User: The target is a DUF2787 domain-containing protein from Gammaproteobacteria.

Target sequence: MSLRLCRRSFNFRDPKYTADDGGYHPVEIRLEKDGEYWRFCYITDFCYVGSGYCAELAKDLDFDFDAGVFQNLFGTYPIEQGIEMYQIWEQNFVYYVMIAKVFDISFSVEE

Starting minibinder: MSDDDDLDLSDAGVFRRIRNIPDDFYRYAEEVAEEDGRDLELAQAAALLELLQQGSRGERTSDPEAFKEKIRERLR

Folding the sequences together gives this model.
């Protein structure tokens, strides 16, 4: 039986990102422990929708490994249909994190 | 397909290769940060991204010291 502290999240935030000025989209990556392995639950990219005072963060791209779906602004699809988008997203994200270093990175533990 | 299909180089194998991360590789980031005096969160991100890209590319680094060196390369 898994312990209650078997989920972990990485959050990547550009402190300069606002609805008005733009910036790099926040990303959340969640993992869950499964025996001797960690597995990805999802990788989610967010963007502001709306403007100014009323702007709110919403999911922009979502690779949901638990549900087996890929979601974007147009709908929800079997995750296999998101492979090409994932590869493009991954290449850009790695550059933003490790080379451009645009994100504040935080790590949290959940149940 | 078996769990050994994590070496499957097809596009269909991408998410299977990404999905299952050995716990030991995750802990190597903690070792690098401690040994090299580096930021833990950045080292953890470097390890995570290395595993994502190895899964995506169908690559594998099984040697612990080689994997830690890949983390160090990303931190530079």
């Amino acid at each position: 039986m898994s312990l209650r502290l078997c989920r972990r999240s990485f959050n990547f935030r550009d402190p300069k990102y606002t609805a008005d000025d733009g910036g790099y989209h926040p990303v959340e990556i969640r993992l869950e422990k499964d025996g001797e392995y960690w597995r990805f639950c999802y990788i989610t990219d967010f963007c502001y929708v709306g403007s100014g005072y009323c702007a709110e963060l919403a999911k922009d791209l979502d690779f949901d490994f638990d549900a087996g779906v890929f979601q974007n602004l147009f709908g929800t699809y079997p995750i296999e249909q998101g492979i090409e988008m994932y590869q493009i997203w991954e290449q850009n994200f790695v550059y933003y994190v490790m080379i451009a270093k645009v994100f504040d990175i935080s790590f949290s533990v959940e149940e | 397909m078996s769990d050994d299909d994590d070496l499957d180089l097809s596009d269909a194998g991408v998410f299977r290769r990404i999905r299952n991360i050995p716990d030991d590789f995750y802990r190597y980031a903690e070792e690098v940060a401690e040994e090299d005096g580096r930021d833990l969160e950045l080292a953890q991100a470097a390890a995570l991204l290395e595993l994502l890209q190895q899964g995506s590319r169908g690559e594998r680094t099984s040697d612990p010291e080689a994997f830690k060196e890949k983390i160090r390369e990303r931190l530079r």

All structures and binding effects here are computed predictions, with nothing measured in a laboratory.

Are the binder swaps L48→T and R74→W worth keeping?

Advisor: No, predicted binding declines. The smaller, polar T48 keeps target F10 and F40 but loses I29. W74 settles against target V94, V97 and M98, while several contacts along the binder's third helix disappear.

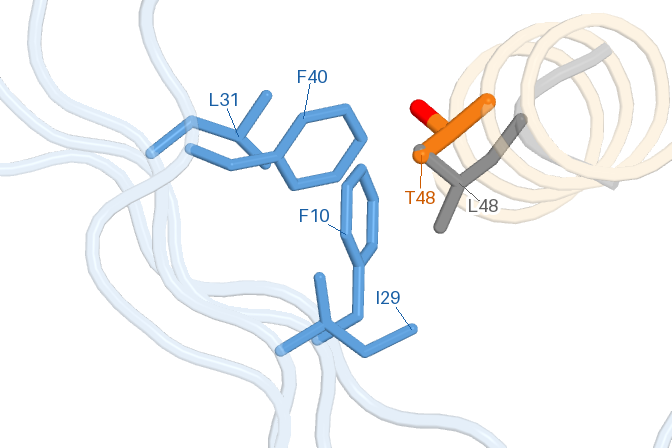
L48→T beside target F10, I29 and F40, with the old side chain gray, the new one orange and target residues blue. Here and below, any dashes link polar atoms that lie close in one sampled model; the text counts only contacts that most of the models share.

User: Good or bad for binding: L42→S with Q53→R?

Advisor: Very bad, by prediction. In the third helix, S42 loses leucine's contact with target M98, and R53 trades packing against target V94 for a backbone hydrogen bond to E90. Reduced hydrophobic coverage may be the cost.

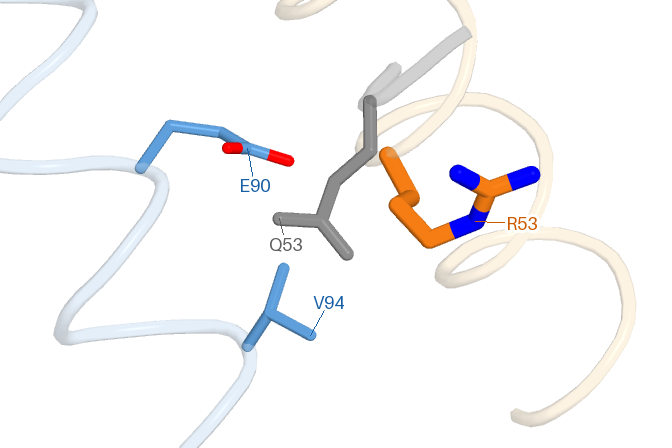
Q53→R beside target E90 and V94.

User: Does N20→D with L75→Q improve on the incumbent, still the starting design?

Advisor: No, predicted binding is on a par. Loop position 20 only grazes target W38 and R39 either way, and position 75 remains marginal beside target M98. Neither swap is kept.

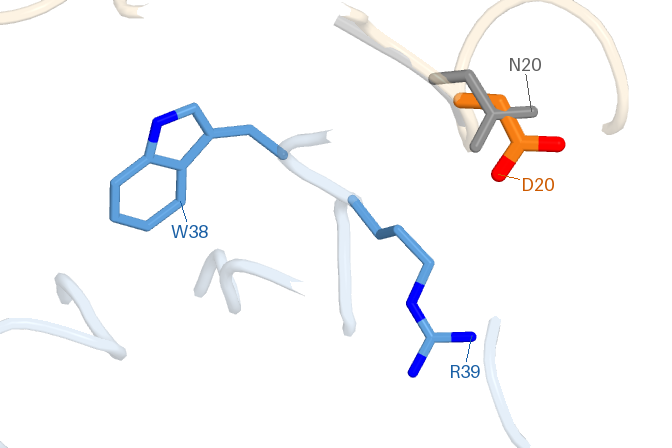
N20→D beside target W38 and R39.

User: What is the net effect of D23→I with R74→V?

Advisor: A net loss in computed binding. Loop residue I23 gives up the salt bridge to target K33, though it adds a backbone hydrogen bond with E36. V74 rests more firmly on target M98. Either swap could be responsible.

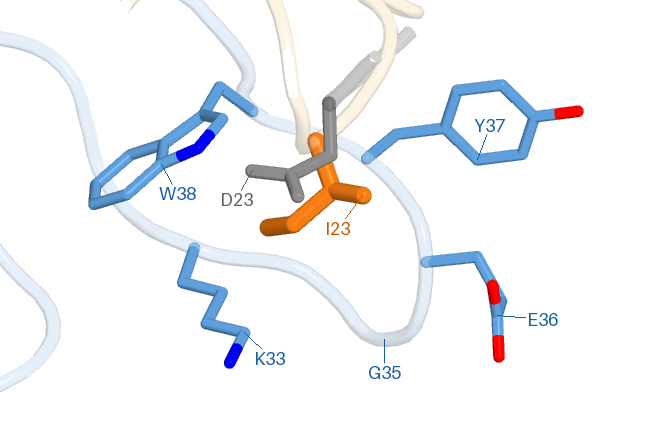
D23→I beside target K33, E36 and W38.

User: Report the expected outcome of S10→D with R74→F.

Advisor: Binding is likely impaired. Position 10 has no stable target contact before or after, and F74 gains packing against target V94 and M98, so the contacts do not explain the decline.

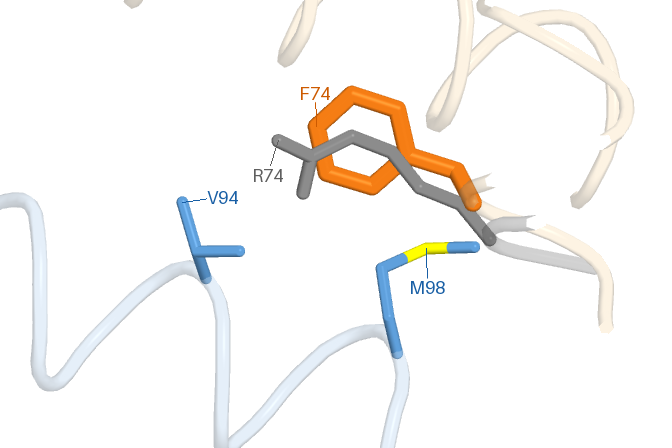
R74→F beside target V94 and M98.

User: Would L49→K with R74→A be worth adopting?

Advisor: Not especially; predicted binding barely changes, and the incumbent stays. K49 loses target F93 and V97 but holds V94 and M98, perhaps through lysine's hydrocarbon stem. A74 only brushes target M98.

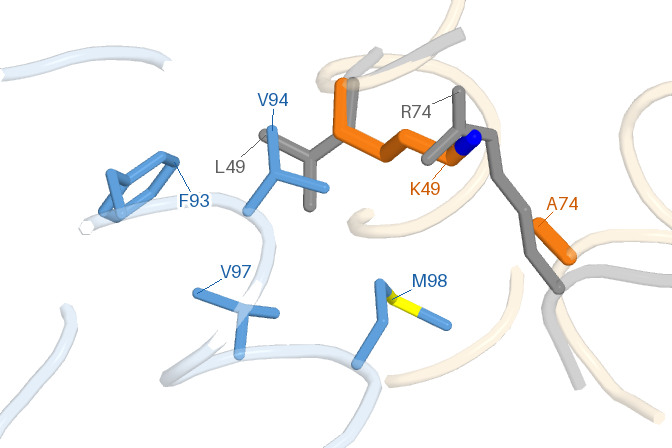
L49→K and R74→A beside target F93, V94, V97 and M98.

User: Is F15→W with L48→F good or bad?

Advisor: Very bad in the model. W15 adds target F63 and a hydrogen bond to the I79 backbone, and F48 adds target L31. However, binder D23 loses its hydrogen bond to target W38, and binder A45 leaves target F12. The larger rings may disturb the surrounding fit.

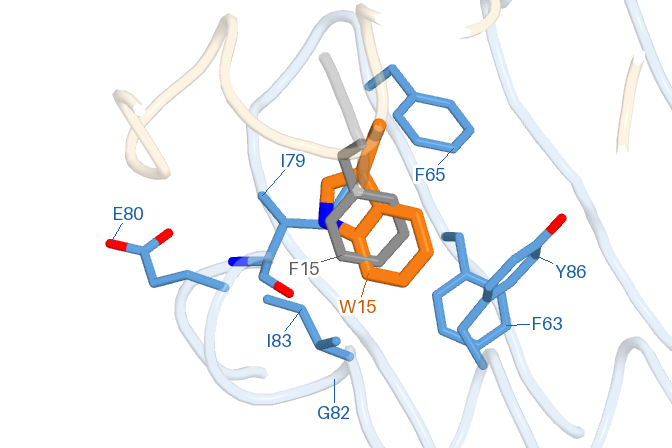
F15→W beside target F63, F65, I79, I83 and Y86.

User: Does the design with R19→F and L52→Y bind better than the incumbent?

Advisor: No, predicted binding declines sharply, and the binder cannot be placed reliably. The swaps remove the arginine that forms a salt bridge with target D66 and enlarge a leucine lying against target F40. Either could plausibly upset the interface.

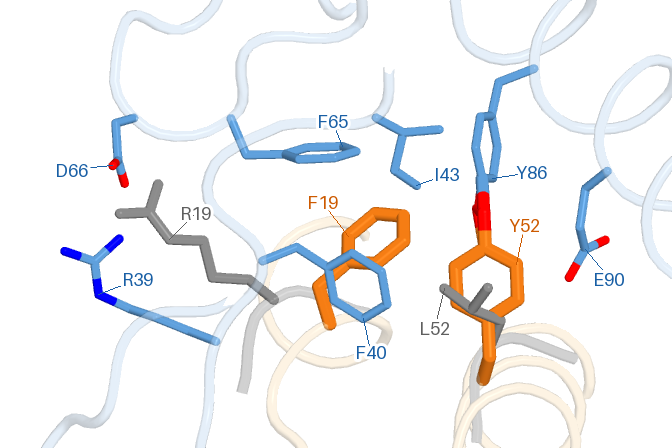
R19→F and L52→Y with target R39, F40, F65 and D66.

User: What is the net effect of D11→E with Q44→I?

Advisor: Essentially none on predicted binding, so neither is kept. E11 still meets target I83, and I44 still meets target F10 and F107. A few contacts elsewhere lapse without evident cost.

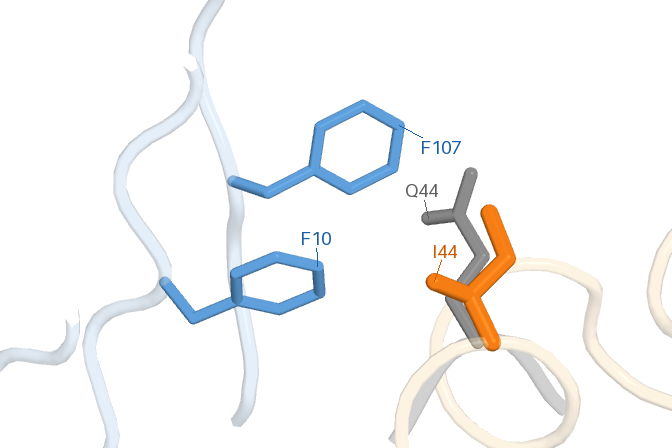
Q44→I beside target F10 and F107.

User: What outcome is expected from D23→V with Y26→V?

Advisor: Binding is likely improved, and this design becomes the incumbent. V23 gives up the salt bridge to target K33 and the hydrogen bond to W38. In the second helix, V26 keeps target R8 and exchanges F10 and F107 for W38. Binder F25 now reaches target F10, and binder F15 adds target F63 and G82, suggesting that the swaps let other residues seat better.

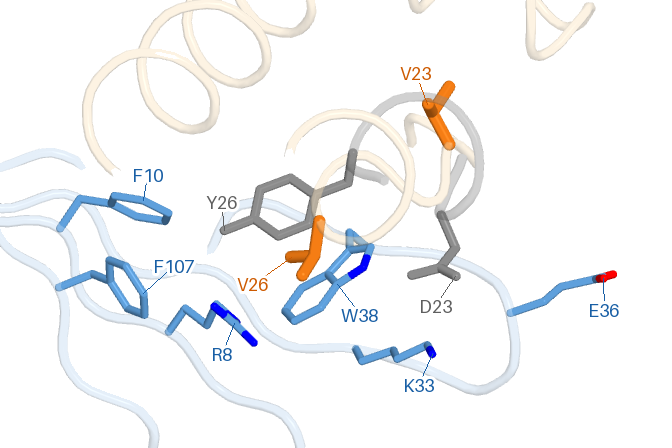
Y26→V and D23→V beside target R8, F10, K33, W38 and F107.

User: Are E41→H and Q53→K worth adding?

Advisor: No, computed binding falls steeply. H41 hydrogen-bonds to the target's I105 backbone but loses F107, while K53 forms a salt bridge with target E90 but loses V94. Binder Q44 also drops its hydrogen bond to target R8. The new polar contacts apparently fail to cover these losses.

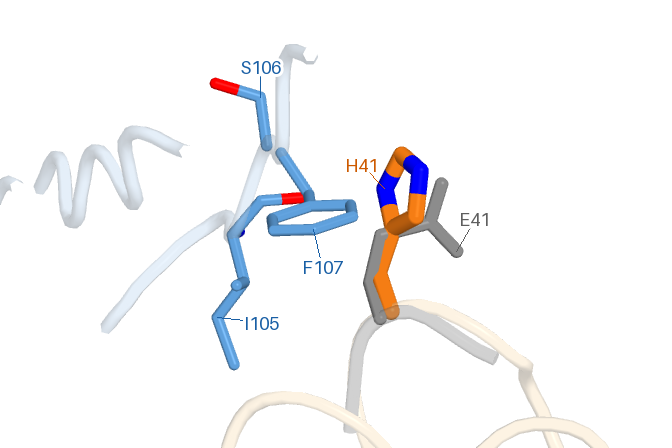
E41→H beside target I105, S106 and F107.

User: Good or bad: I21→Q with L40→D?

Advisor: Good for predicted binding, and both swaps carry forward. The incumbent's I21 only skims target W38 and F40, whereas Q21 pairs its backbone with W38 and leans on F40. D40 largely withdraws from target F107. A better seated loop may explain the gain, though neither swap is tested alone.

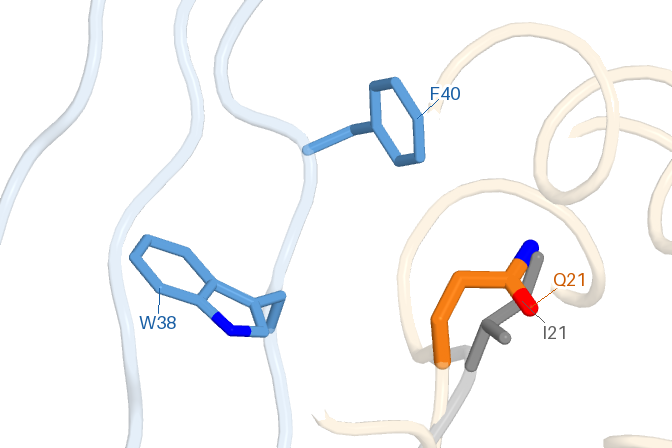
I21→Q beside target W38 and F40.

User: Does L51→E with Q53→I improve on this incumbent?

Advisor: No, modelled binding is far weaker, with no trustworthy bound arrangement. In the incumbent, L51 touches target F40, and Q53 touches target E90 and V94. A charge beside the aromatic ring could be costly, as could losing glutamine's polar tip.

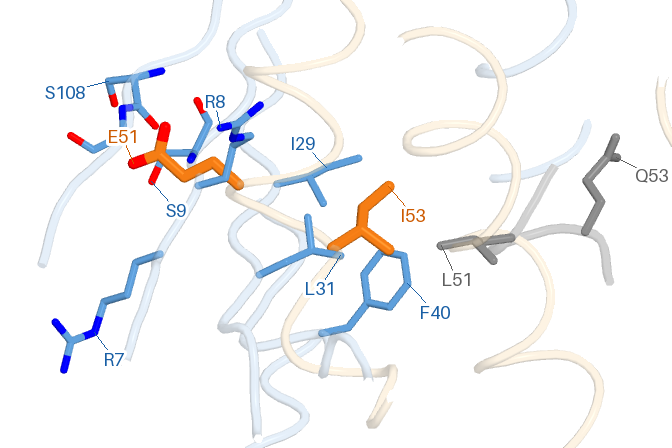
Q53→I and L51→E laid onto the earlier design's pose, with target residues including R8, I29, L31 and F40.

User: What is the net result of V26→F with L42→F?

Advisor: A net loss in predicted binding. F26 adds target F10 and L31, but binder F25 loses that same F10, so the neighbouring rings may compete. F42 shifts from target M98 to K101 and I105.

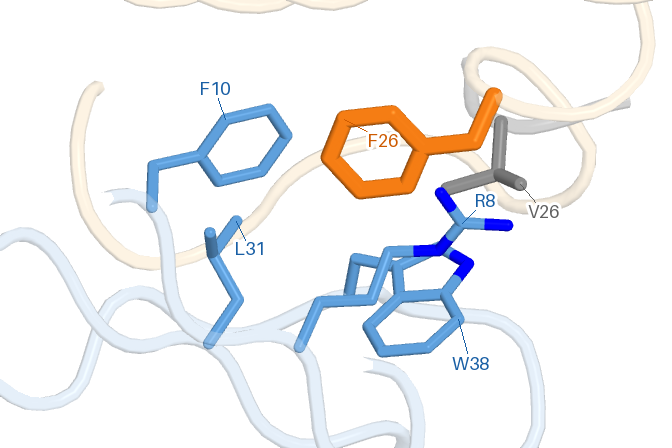
V26→F beside target R8, F10, L31 and W38.

User: Give the expected outcome of E30→I with Q53→S.

Advisor: Binding is likely weaker than the incumbent's. I30 loses a faint contact with target R8, and S53 scarcely reaches target E90 and V94. Serine may be too short to replace glutamine here.

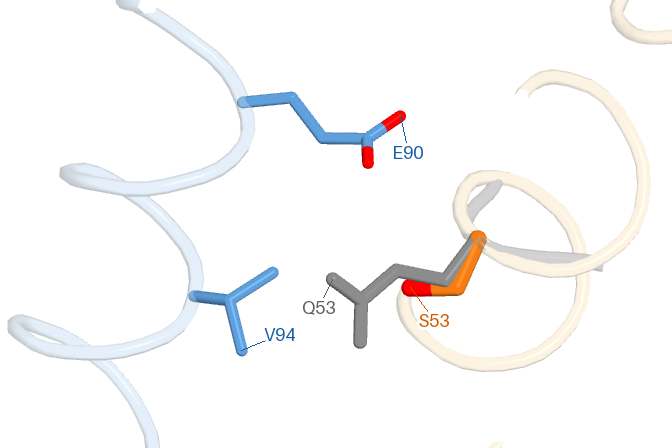
Q53→S beside target E90 and V94.

User: Would V14→F with V23→I be worth keeping?

Advisor: Yes, predicted binding improves, making this the incumbent. In the first helix, V14 has no lasting target contact, whereas F14 lies against target I83, Y86 and Q87. I23 stays peripheral, and binder I18 loses target F40. The ring's added coverage of the target helix seems the likelier source of the gain.

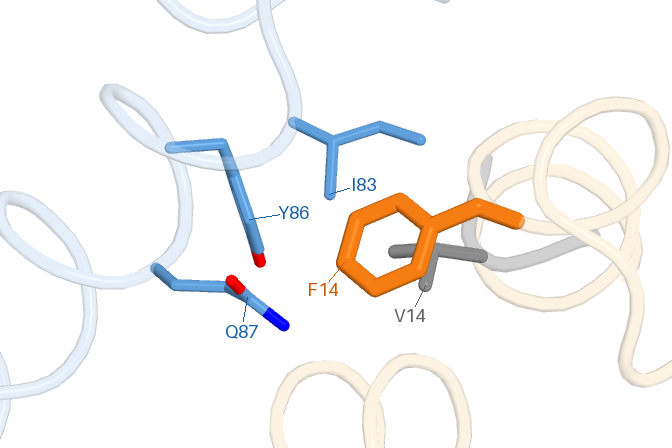
V14→F beside target I83, Y86 and Q87.

User: Is Q21→Y with R74→F good or bad?

Advisor: Bad for computed binding. Y21 loses the backbone hydrogen bond with target W38 and the packing against F40, and binder D24 loses its salt bridge to target K33. F74 gains contact with target V94 and M98, but the loop appears less well anchored.

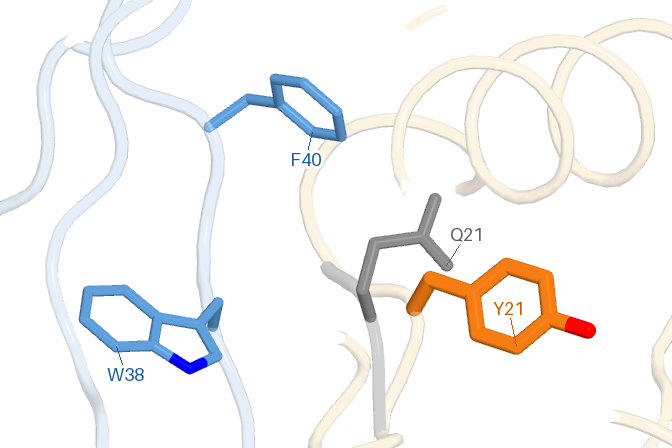
Q21→Y beside target W38 and F40.

User: Which design is best overall, and what does this target want from a binder?

Advisor: The best carries V14→F, I21→Q, D23→I, Y26→V and L40→D, and is predicted to bind far better than the start.

Its sequence: MSDDDDLDLSDAGFFRRIRNQPIDFVRYAEEVAEEDGRDDELAQAAALLELLQQGSRGERTSDPEAFKEKIRERLR

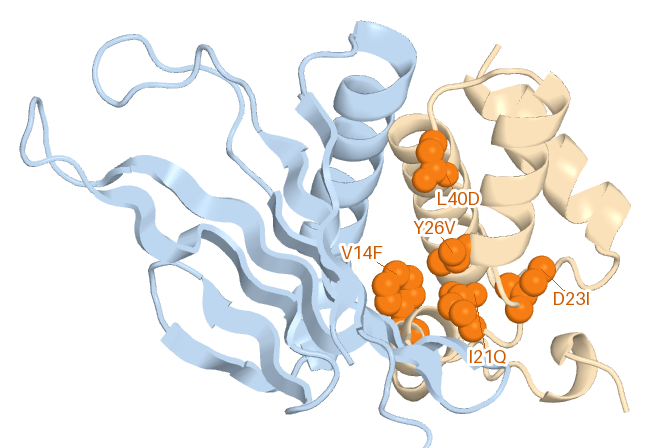
The final complex, with the target pale blue, the binder pale orange and side chains that differ from the start as orange spheres.

The predictions favor well-fitted hydrophobic packing supported by a few polar anchors, though paired swaps make each position's role an inference. In the first helix, they favor phenylalanines at 14 and 15 against target I83 and Y86, with binder I18 on target F65 and binder R19 bridging to target D66. In the loop, Q21 pairs with the target's W38 backbone and D24 bridges to target K33. Just beyond, a compact V26 appears to leave F25 room on target F10.

In the third helix, the favored design keeps leucines at 48, 51 and 52 around target F40, and at 42 and 49 on target M98, although 49 tolerates lysine in one pairing. Binder E41, Q44 and A45 cover the target's F10, F12, I105 and F107, and binder Q53 spans target E90 and V94.

The predictions argue against replacing binder Q53 or putting W, F or V at 74, since every design doing so fares worse. They also suggest caution with larger rings at binder positions 15 and 48, aromatics at 19, 21, 26, 42 and 52, and polar residues at 42, 48 and 51. An added contact may be a poor trade when it unseats existing ones.